# Nanobody swaps against immunity protein 42: questions and answers

The target is immunity protein 42 of a polymorphic toxin system, from Flavobacterium; the sequence may be one domain of it.

Target sequence: MIIGNKETFAVELTIDENNPKMGYAKLWLQNIFLGTNEDLIYLNGYLIYLIDELLNSKKINLEVEKLTKIEIFNLLKSSLKKRSDYAIIGSTFTDDFEIYSYSKNDDLFVLWKLNGHNDIIFSDLEKYGNEIQFACISQKEVEQIKEKTLEIIKLSI

Starting nanobody, numbered sequentially along the chain: QVQLVETGGGLVQAGGSLRLSCATSGFITNIVTMGWYRQAPGKERELVASIFATGRTDYADSVKGRFTISRDNAKNTISLEMNSLKPDDTAVYYCNIRRNGSDDENNWGQGTQVTVSS

Co-folded model of the target and the binder:
């Protein structure tokens, strides 16, 4: 099932018939999917954790408007810390992706790319390109879709 | 593959108004942001106004309240309404579209000159 609008933000969700706490999911950001729905996950923990990481995106004060998406990706990747403050860790269904996000004016800007084609075992990622993906999504819409997703997960139990 | 054409520049007296338009050569998908930038002689190109995929806008402090960016989603075009123009607004104005789905760089037009006389 699709919760939300793929053209803006949506959750694609399949609840497991044998264990309704588990299922398959991926996100849709401006018509491009993030993650694989071929990995069985704990929906409330793994899926909701990823959505919360996006909602907690750090505010950016740097001028990024003149930069290409490649330059922005590399800027967010760079850090004096062990892990960038802009990094999105996600869960097992996003392990094949390198993901960064930042917030500006109550919008979330998400950049991601698929890592390492020769190690990918999921069929939905076989034709996924290596280009950096870039999307702008509304924080308010992501909050609303999170709430709807949680309601559906609770009803399935 | 996408060309941007700015129009609407010219010479105007201080306190006057201009409207800039940005036309594209084709249908553009996966737009993340669209915007107007300007470059005065001897200065770096700076953001004037942008509009996000969500419809939210961002303005440079120097133009806030005087300039209005708008988008025609059916035509994927943007406009900049410039009111209460000042000599400091004199620059070449460029439109820009940032998109996803390719490794292409930001698309820039040739620019349109705006000159504000005192």
């Amino acid at each position: 099932m699709i919760i939300g609008n793929k053209e803006t933000f949506a959750v694609e969700l399949t609840i497991d018939e044998n264990n309704p706490k588990m299922g398959y999911a991926k996100l849709w950001l401006q018509n491009i999917f993030l993650g694989t729905n071929e990995d069985l996950i704990y929906l409330n923990g793994y899926l909701i954790y990823l959505i919360d990481e996006l909602l907690n995106s750090k505010k950016i004060n740097l001028e990024v408007e003149k930069l290409t998406k490649i330059e922005i990706f590399n800027l967010l990747k760079s850090s004096l810390k062990k892990r960038s403050d802009y990094a999105i860790i996600g869960s097992t269904f996003t392990d094949d992706f390198e993901i960064y996000s930042y917030s500006k004016n109550d919008d979330l800007f998400v950049l991601w790319k698929l890592n390492g084609h020769n190690d990918i075992i999921f069929s939905d990622l076989e034709k996924y390109g290596n280009e950096i993906q870039f999307a702008c999504i509304s924080q308010k819409e992501v909050e609303q879709i999170k709430e709807k997703t949680l309601e559906i997960i609770k009803l399935s139990i | 593959q996408v060309q941007l054409v700015e129009t609407g520049g010219g010479l105007v007296q201080a306190g006057g108004s201009l409207r800039l338009s940005c036309a594209t050569s084709g249908f553009i998908t996966n737009i993340v942001t669209m915007g107007w930038y300007r470059q005065a002689p001897g200065k770096e190109r700076e953001l004037v106004a942008s509009i996000f995929a969500t419809g939210r806008t961002d303005y440079a402090d120097s133009v806030k309240g005087r300039f209005t960016i708008s988008r025609d989603n059916a035509k994927n075009t943007i406009s900049l309404e410039m009111n209460s123009l000042k000599p400091d607004d004199t620059a070449v104005y460029y439109c820009n579209i940032r998109r996803n789905g390719s490794d292409d760089e930001n698309n820039w037009g040739q620019g349109t000159q705006v000159t504000v006389s005192s």

The structures here are computed models, and every effect on binding is likewise a computed interface score, not a laboratory measurement.

## 1. Ala53→Ser

Ala53 sits in CDR2 of the nanobody, where its small side chain rests against the target's Cys136. Would the Ala53→Ser design be a stronger or a weaker candidate for binding the target?

Weaker, by a wide predicted margin. The model finds no reliable placement for Ser53, so the contact with Cys136 cannot be counted on. Serine is barely larger than alanine but polar, which may suit this spot poorly. The starting design remains the incumbent.

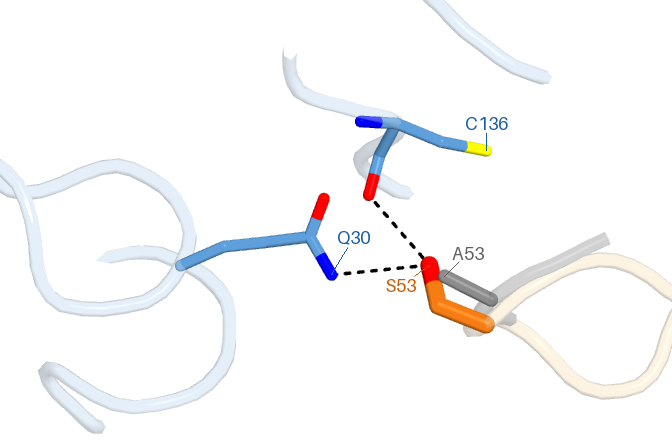
Close-up of Ala53→Ser, with the old side chain gray, the new one orange and the target's Gln30 and Cys136 blue. Only one of the repeated predictions is pictured each time, with dashes for its possible hydrogen bonds; some don't hold up in repeat predictions, and the text doesn't count them.

## 2. Phe52→Tyr + Asp103→Ser

Phe52, in CDR2, packs against the target's Lys104, Asp107, Phe109 and Cys136. Asp103, in CDR3, only grazes the target's Lys69. Choose one label for the pair: beneficial, detrimental or neutral.

Detrimental, and strongly so in the prediction. Tyr52 gains a hydrogen bond to the target's Glu65 but keeps only Phe109 from its old packing, while Ser103 has no lasting contact. The binder's Val32 and Thr33 also lose Phe109. The added hydroxyl may cost more packing than its hydrogen bond repays, though the two swaps are not separated. The incumbent stays.

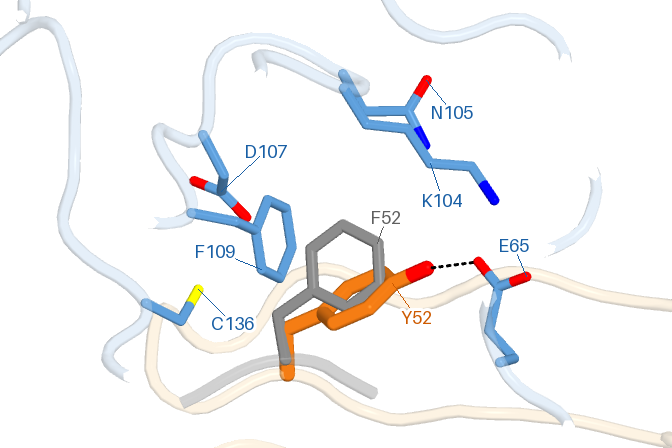
Close-up of Phe52→Tyr, with the target's Glu65, Lys104, Asn105, Asp107, Phe109 and Cys136.

## 3. Val32→Leu + Arg99→Lys

Val32, in CDR1, packs on the target's Phe109, Phe134 and Ala135. Arg99, in CDR3, makes slight contact with Lys69. A supervisor wants this checked: is the Val32→Leu + Arg99→Lys version a better binder than the incumbent?

No, it is predicted to be a much poorer one. Neither new side chain settles into a trustworthy position. Leucine is larger than valine and may crowd the contact, but the pair leaves the blame open. The incumbent is unchanged.

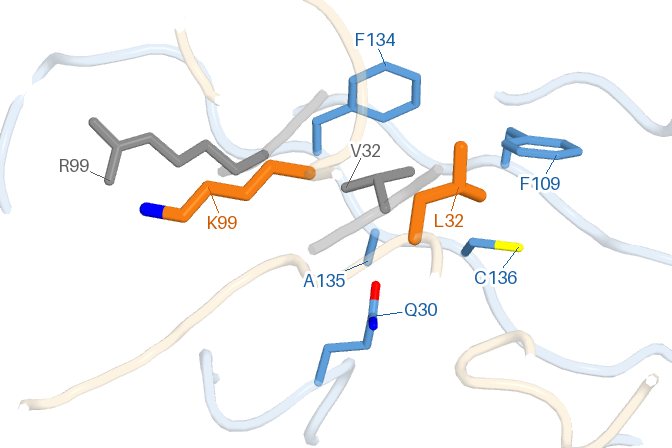
Close-up of Val32→Leu + Arg99→Lys, with the target's Gln30, Phe109, Phe134, Ala135 and Cys136.

## 4. Thr33→Ile + Arg99→Trp

Thr33, in CDR1, packs on the target's Phe109, and Arg99 in CDR3 still only brushes Lys69. If both swaps were made, would you call the result a stronger or weaker binder?

Stronger, according to the prediction. Ile33 now packs on both Glu65 and Phe109 of the target, while Trp99 has no steady contact. Elsewhere, the binder's Val32 gains Cys136, but Asp58 loses its salt bridge with Lys104. Isoleucine's larger, nonpolar side chain plausibly suits Phe109 better, yet Trp99 cannot be excluded as a contributor. This design becomes the incumbent.

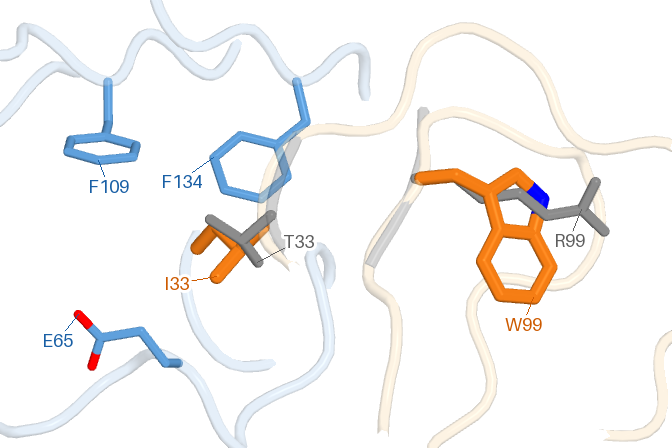
Close-up of Thr33→Ile + Arg99→Trp, with the target's Glu65, Phe109 and Phe134.

## 5. Ala53→Ser, on the new incumbent

The CDR2 swap returns in a changed setting, with Ala53 again packed on the target's Cys136. Pick the right word for this variant's binding: stronger or weaker?

Weaker, the model expects, and plainly so. This time Ser53 is placed clearly, with hydrogen bonds to Gln30 and to the backbone of Cys136. Yet the binder's Val32 loses its packing on Phe109. The new polar contacts may not make up for that loss. The incumbent holds.

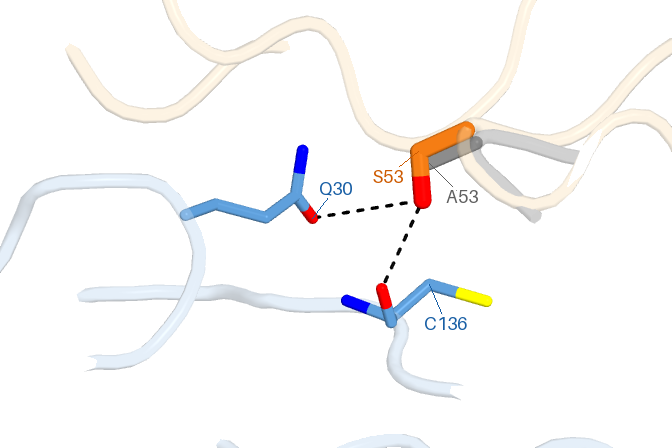
Close-up of Ala53→Ser in the later design, with the target's Gln30 and Cys136.

## 6. Arg56→Leu + Asn100→Ser

Arg56, in CDR2, packs on the target's Asp106 and Asp107 and forms a salt bridge with Asp107. Asn100, in CDR3, packs on Ile32 and Gln133 and hydrogen-bonds to Lys69, Gln133 and the backbone of Phe134. Would this design be a stronger or a weaker candidate for binding the target?

Weaker, with a large predicted drop. Neither replacement has a dependable pose. Leucine cannot form the salt bridge, and serine is shorter than asparagine, so either loss could matter; the pair does not say which. The incumbent stays.

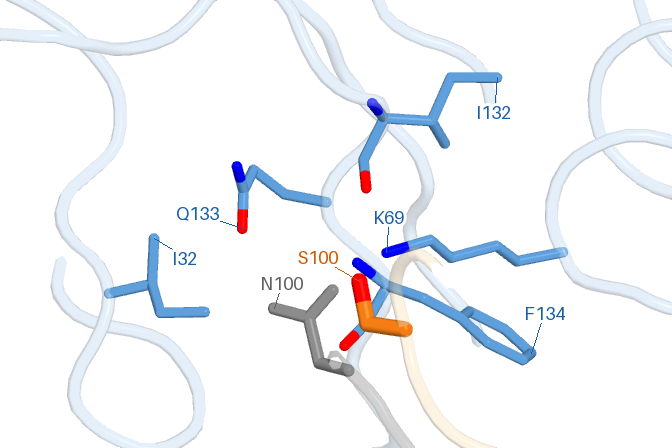
Close-up of Asn100→Ser, laid onto the earlier design's pose, with the target's Ile32, Lys69, Ile132, Gln133 and Phe134.

## 7. Ser50→Gly + Ala53→Pro

Both positions lie in CDR2. Ser50 has no steady contact with the target; Ala53 packs on Cys136. Choose one label for the pair: beneficial, detrimental or neutral.

Detrimental, heavily so by prediction. The model cannot place either new residue with confidence. Glycine loosens a chain and proline stiffens it, so the loop's shape may suffer, though the two effects are not isolated. The incumbent is kept.

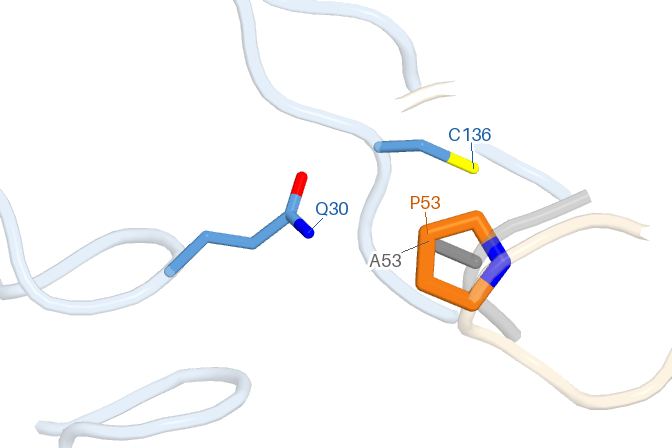
Close-up of Ala53→Pro, with the target's Gln30 and Cys136.

## 8. Asn100→Arg

Asn100 in CDR3 is the residue that packs on the target's Ile32 and Gln133 and hydrogen-bonds to Lys69, Gln133 and the backbone of Phe134. The supervisor asks again: is the Asn100→Arg version a better binder than the incumbent?

No, the prediction makes it far poorer. Arg100 has no credible resting place in the model. Arginine is much longer and carries a positive charge, which may be unwelcome close to Lys69. Here a single swap accounts for the whole change. The incumbent remains.

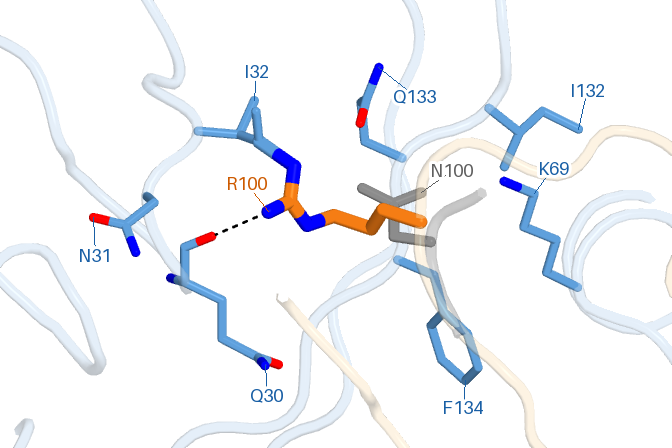
Close-up of Asn100→Arg, with the target's Gln30, Asn31, Ile32, Lys69, Ile132, Gln133 and Phe134.

## 9. Ile33→Arg + Asp104→Pro

Ile33, in CDR1, packs on the target's Glu65 and Phe109. Asp104, in CDR3, lightly touches Thr68, Lys69 and Ile70. If both swaps were made, would you call the result a stronger or weaker binder?

Weaker, by a large predicted margin. Both new residues lack a convincing pose. A charged arginine probably fits badly against Phe109, even with Glu65 nearby, but proline in CDR3 may share the blame. The incumbent stands.

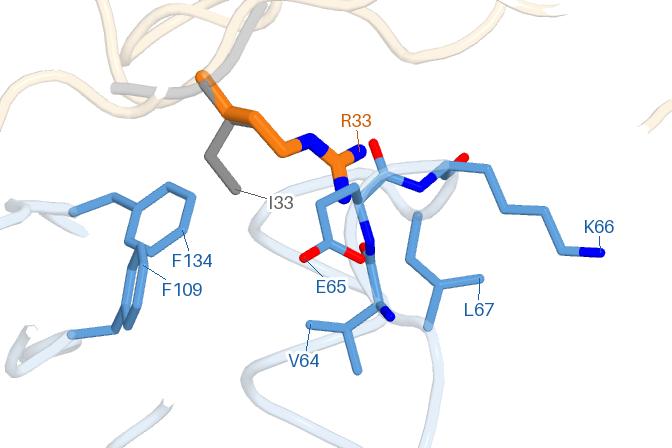
Close-up of Ile33→Arg, laid onto the earlier design's pose, with the target's Val64, Glu65, Lys66, Leu67, Phe109 and Phe134.

## 10. Asn30→Phe + Asn106→Val

Asn30, in CDR1, skims the target's Gln30 and Asn31; Asn106, in CDR3, skims Lys66 and Thr68. Pick the right word for this variant's binding: stronger or weaker?

Weaker, and the predicted fall is steep. Neither Phe30 nor Val106 is placed reliably. Both swaps put nonpolar side chains where polar ones faced largely polar neighbors, a possible mismatch, but such light contacts do not explain so large a loss. The incumbent stays.

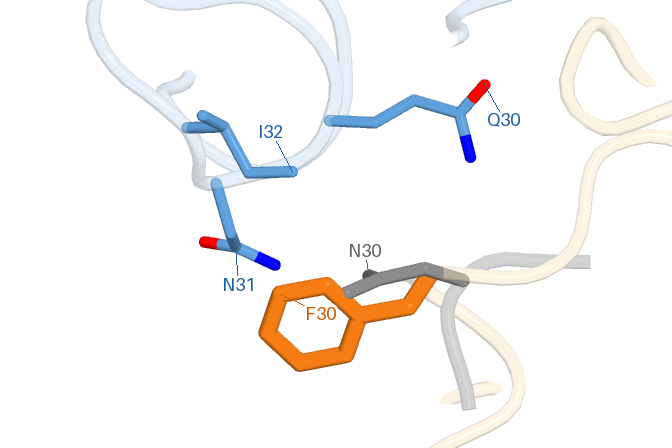
Close-up of Asn30→Phe, with the target's Gln30, Asn31 and Ile32.

## 11. Arg56→Ser

Arg56, in CDR2, packs on the target's Asp106 and Asp107 and holds a salt bridge with Asp107. Would the Arg56→Ser design be a stronger or a weaker candidate for binding the target?

Stronger, the model predicts. Ser56 keeps a hydrogen bond to Asp107. Around it, the binder's Asp58 and Asp103 form salt bridges with Lys104 and Lys69, and Ile33 adds packing on Phe134, while Ala53 gives up Cys136. These gains may outweigh the lost arginine salt bridge. The design becomes the incumbent.

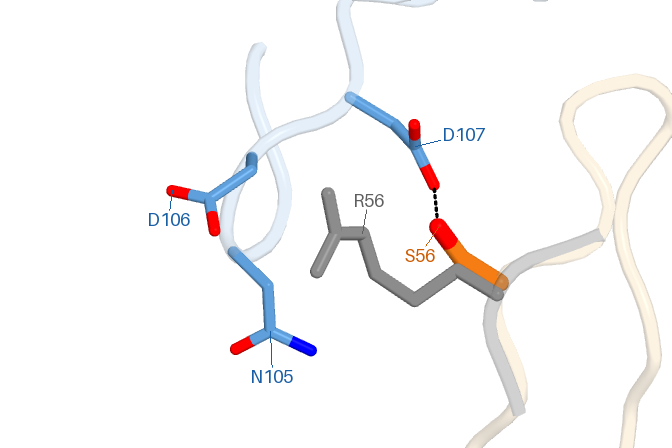
Close-up of Arg56→Ser, with the target's Asn105, Asp106 and Asp107.

## 12. Ile31→Asn

Ile31, in CDR1, meets the target through its backbone, which hydrogen-bonds to Gln30. Choose one label for Ile31→Asn: beneficial, detrimental or neutral.

Detrimental, with a severe predicted loss. Asn31 retains the same backbone hydrogen bond, so the contacts do not explain the result. Swapping a nonpolar side chain for a polar one may disturb the loop itself. The incumbent is untouched.

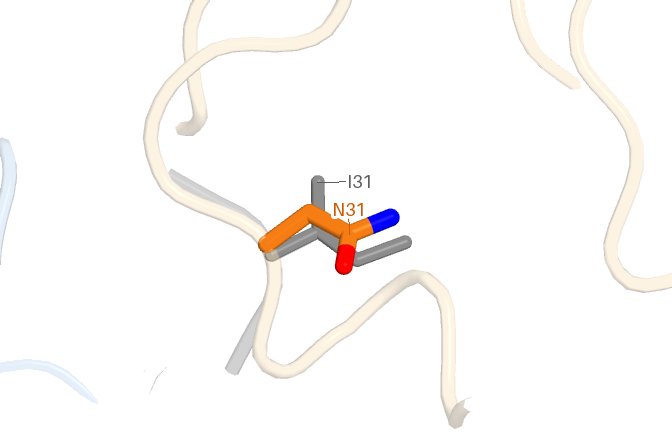
Close-up of Ile31→Asn; no target residue is close enough to be drawn.

## 13. Asn100→Gln + Glu105→Thr

Asn100 now packs on the target's Ile32, Gln133 and Phe134 and hydrogen-bonds to the backbone of Phe134. Glu105, also in CDR3, just reaches Thr68. Once more for the supervisor: is this version a better binder than the incumbent?

No, it is predicted to be a poorer one. Gln100 keeps Ile32, Phe134 and the hydrogen bond to Phe134's backbone, but drops its packing on Gln133. Thr105 still grazes Thr68. The binder's Asp103 loses its salt bridge with Lys69, and Val32 loses Phe109. Glutamine's extra length may shift CDR3, though Thr105 is not ruled out. The incumbent stays.

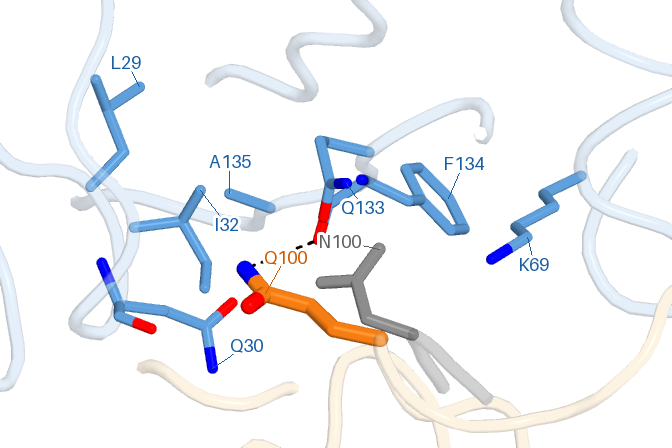
Close-up of Asn100→Gln, with the target's Leu29, Gln30, Ile32, Lys69, Gln133, Phe134 and Ala135.

## 14. Asp103→Leu

Asp103, in CDR3, packs on the target's Lys69, Ile70 and Glu131 and forms a salt bridge with Lys69. If Asp103→Leu were made, would you call the result a stronger or weaker binder?

Neither; the prediction is comparable to before. Leu103 has no steady contact, and the binder's Arg98 loses a hydrogen bond to the backbone of Glu65, while Phe52 gains packing on Glu65. The salt bridge apparently contributes little overall. With no gain, the incumbent is retained.

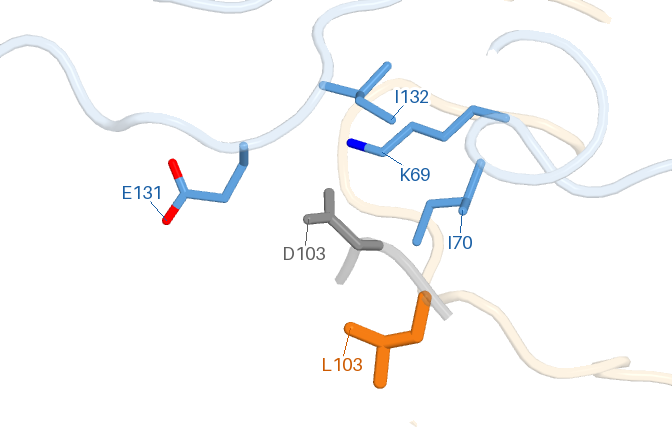
Close-up of Asp103→Leu, with the target's Lys69, Ile70, Glu131 and Ile132.

## 15. Ile31→Ala + Arg98→Met

Ile31 in CDR1 offers its backbone hydrogen bond to the target's Gln30. Arg98, in CDR3, packs on Leu67 and hydrogen-bonds to the backbone of Glu65 and Leu67. Pick the right word for this variant's binding: stronger or weaker?

Stronger, by the model's reckoning. Ala31 keeps the bond to Gln30, and Met98 exchanges its predecessor's hydrogen bonds for packing on Glu65, Ile72 and Phe134. The binder's Trp99 also gains a backbone hydrogen bond to Lys69. Methionine's nonpolar side chain probably suits Ile72 and Phe134, but the pair shares the credit. This is the new incumbent.

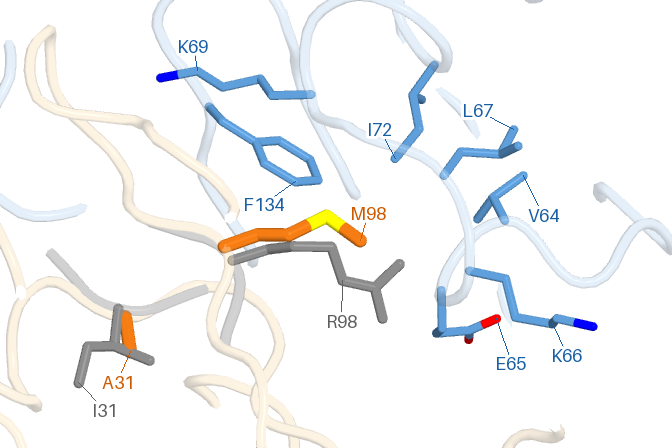
Close-up of Arg98→Met + Ile31→Ala, with the target's Val64, Glu65, Lys66, Leu67, Lys69, Ile72 and Phe134.

## 16. Thr54→Ile

Thr54, in CDR2, hydrogen-bonds to the target's Asp107 and packs on Asp107, Cys136, Ile137 and Ser138. Would the Thr54→Ile design be a stronger or a weaker candidate for binding the target?

Weaker, and much weaker in the prediction. Ile54 keeps all four packing contacts and loses only the hydrogen bond. Leaving Asp107 without that polar partner is the likely cost. The incumbent stays.

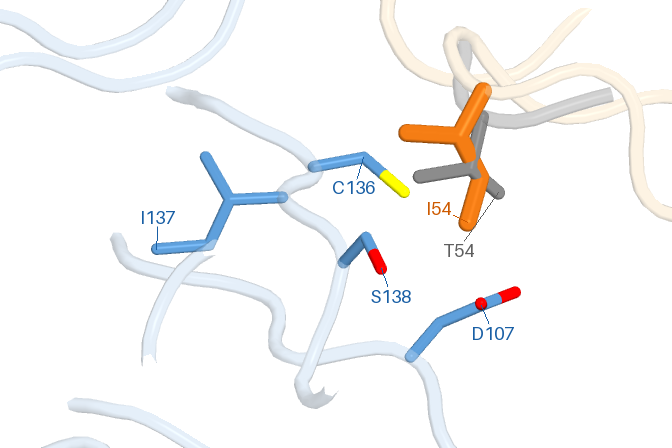
Close-up of Thr54→Ile, with the target's Asp107, Cys136, Ile137 and Ser138.

## 17. Ala31→Leu + Thr54→Lys

Ala31 supplies the backbone hydrogen bond to the target's Gln30, and Thr54 has the same hydrogen bond and packing as in the previous question. Choose one label for the pair: beneficial, detrimental or neutral.

Detrimental, by a wide predicted margin. Neither side chain finds a believable position. Lysine's charge could attract Asp107, so its greater size, or leucine's, may be the problem; the pair cannot settle it. The incumbent holds.

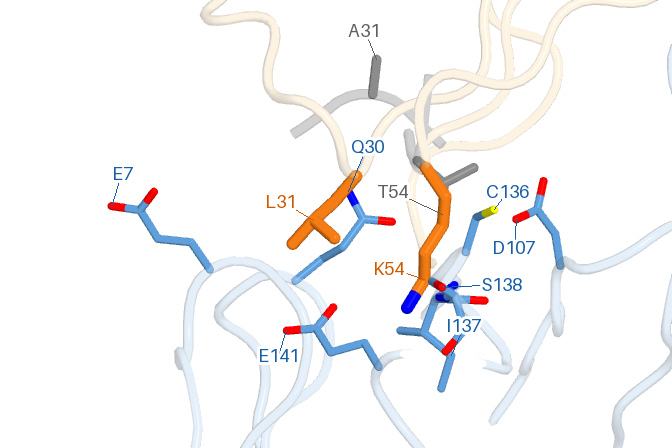
Close-up of Thr54→Lys + Ala31→Leu, laid onto the earlier design's pose, with the target's Glu7, Gln30, Asp107, Cys136, Ile137, Ser138 and Glu141.

## 18. Thr29→Leu

Thr29, in CDR1, comes only just within reach of the target's Gln30. The supervisor's question again: is the Thr29→Leu version a better binder than the incumbent?

No, it is predicted to be far poorer. Leu29 has no secure pose, and so slight an original contact does not explain the size of the drop. Trading a polar side chain for a bulkier nonpolar one may upset CDR1. The incumbent stays.

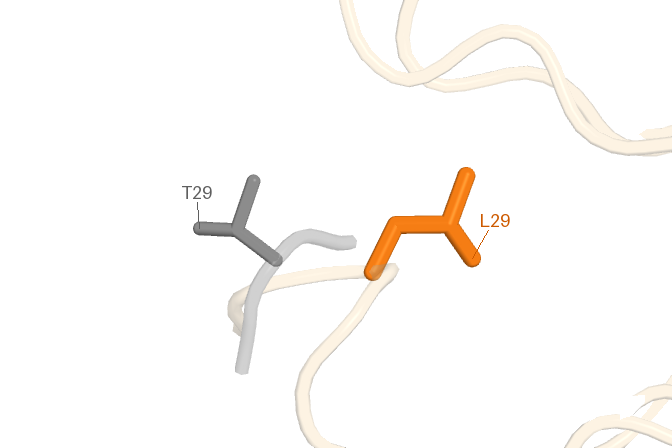
Close-up of Thr29→Leu, laid onto the earlier design's pose; no target residue is close enough to be drawn.

## The design that stands

The best design carries Ile31→Ala, Thr33→Ile, Arg56→Ser, Arg98→Met and Arg99→Trp, and is predicted to bind far better than the start.

Final sequence: QVQLVETGGGLVQAGGSLRLSCATSGFITNAVIMGWYRQAPGKERELVASIFATGSTDYADSVKGRFTISRDNAKNTISLEMNSLKPDDTAVYYCNIMWNGSDDENNWGQGTQVTVSS

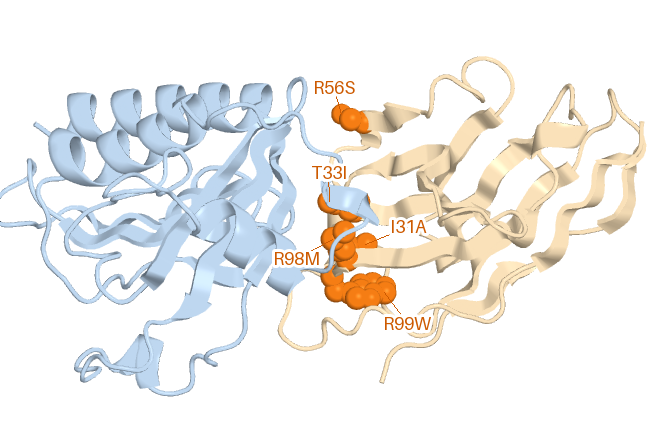
The whole final complex, target pale blue and binder pale orange, with the side chains that differ from the start as orange spheres.

## What this target wants from a binder

The predictions favor nonpolar side chains facing the target's Phe109 and Phe134: Val32 and Ile33 from CDR1, Phe52 from CDR2 and Met98 from CDR3. Ile33 and Met98 each arrived with a partner swap, so their individual worth is unproven.

Beside this patch, Asp107 favors small hydroxyl side chains. Thr54 both packs and hydrogen-bonds, and losing the hydrogen bond alone goes with a large predicted drop. At 56, serine is preferred to arginine, so a salt bridge is not automatically the better choice. Asp58 pairs with Lys104, though no swap tests it.

Position 53 favors small, nonpolar alanine; serine falls short in both settings. Position 100 favors asparagine: arginine fails alone, while serine and glutamine fail only in company. Position 103 is more forgiving, since leucine alone changes little.

In CDR1, position 31 reaches Gln30 through its backbone. Alanine is accepted there alongside Met98, while asparagine is strongly disfavored. Thr29 is also best left alone, despite its faint contact. The predictions therefore advise against added bulk or charge at tight contacts, and against assuming that a residue with little contact is free to change.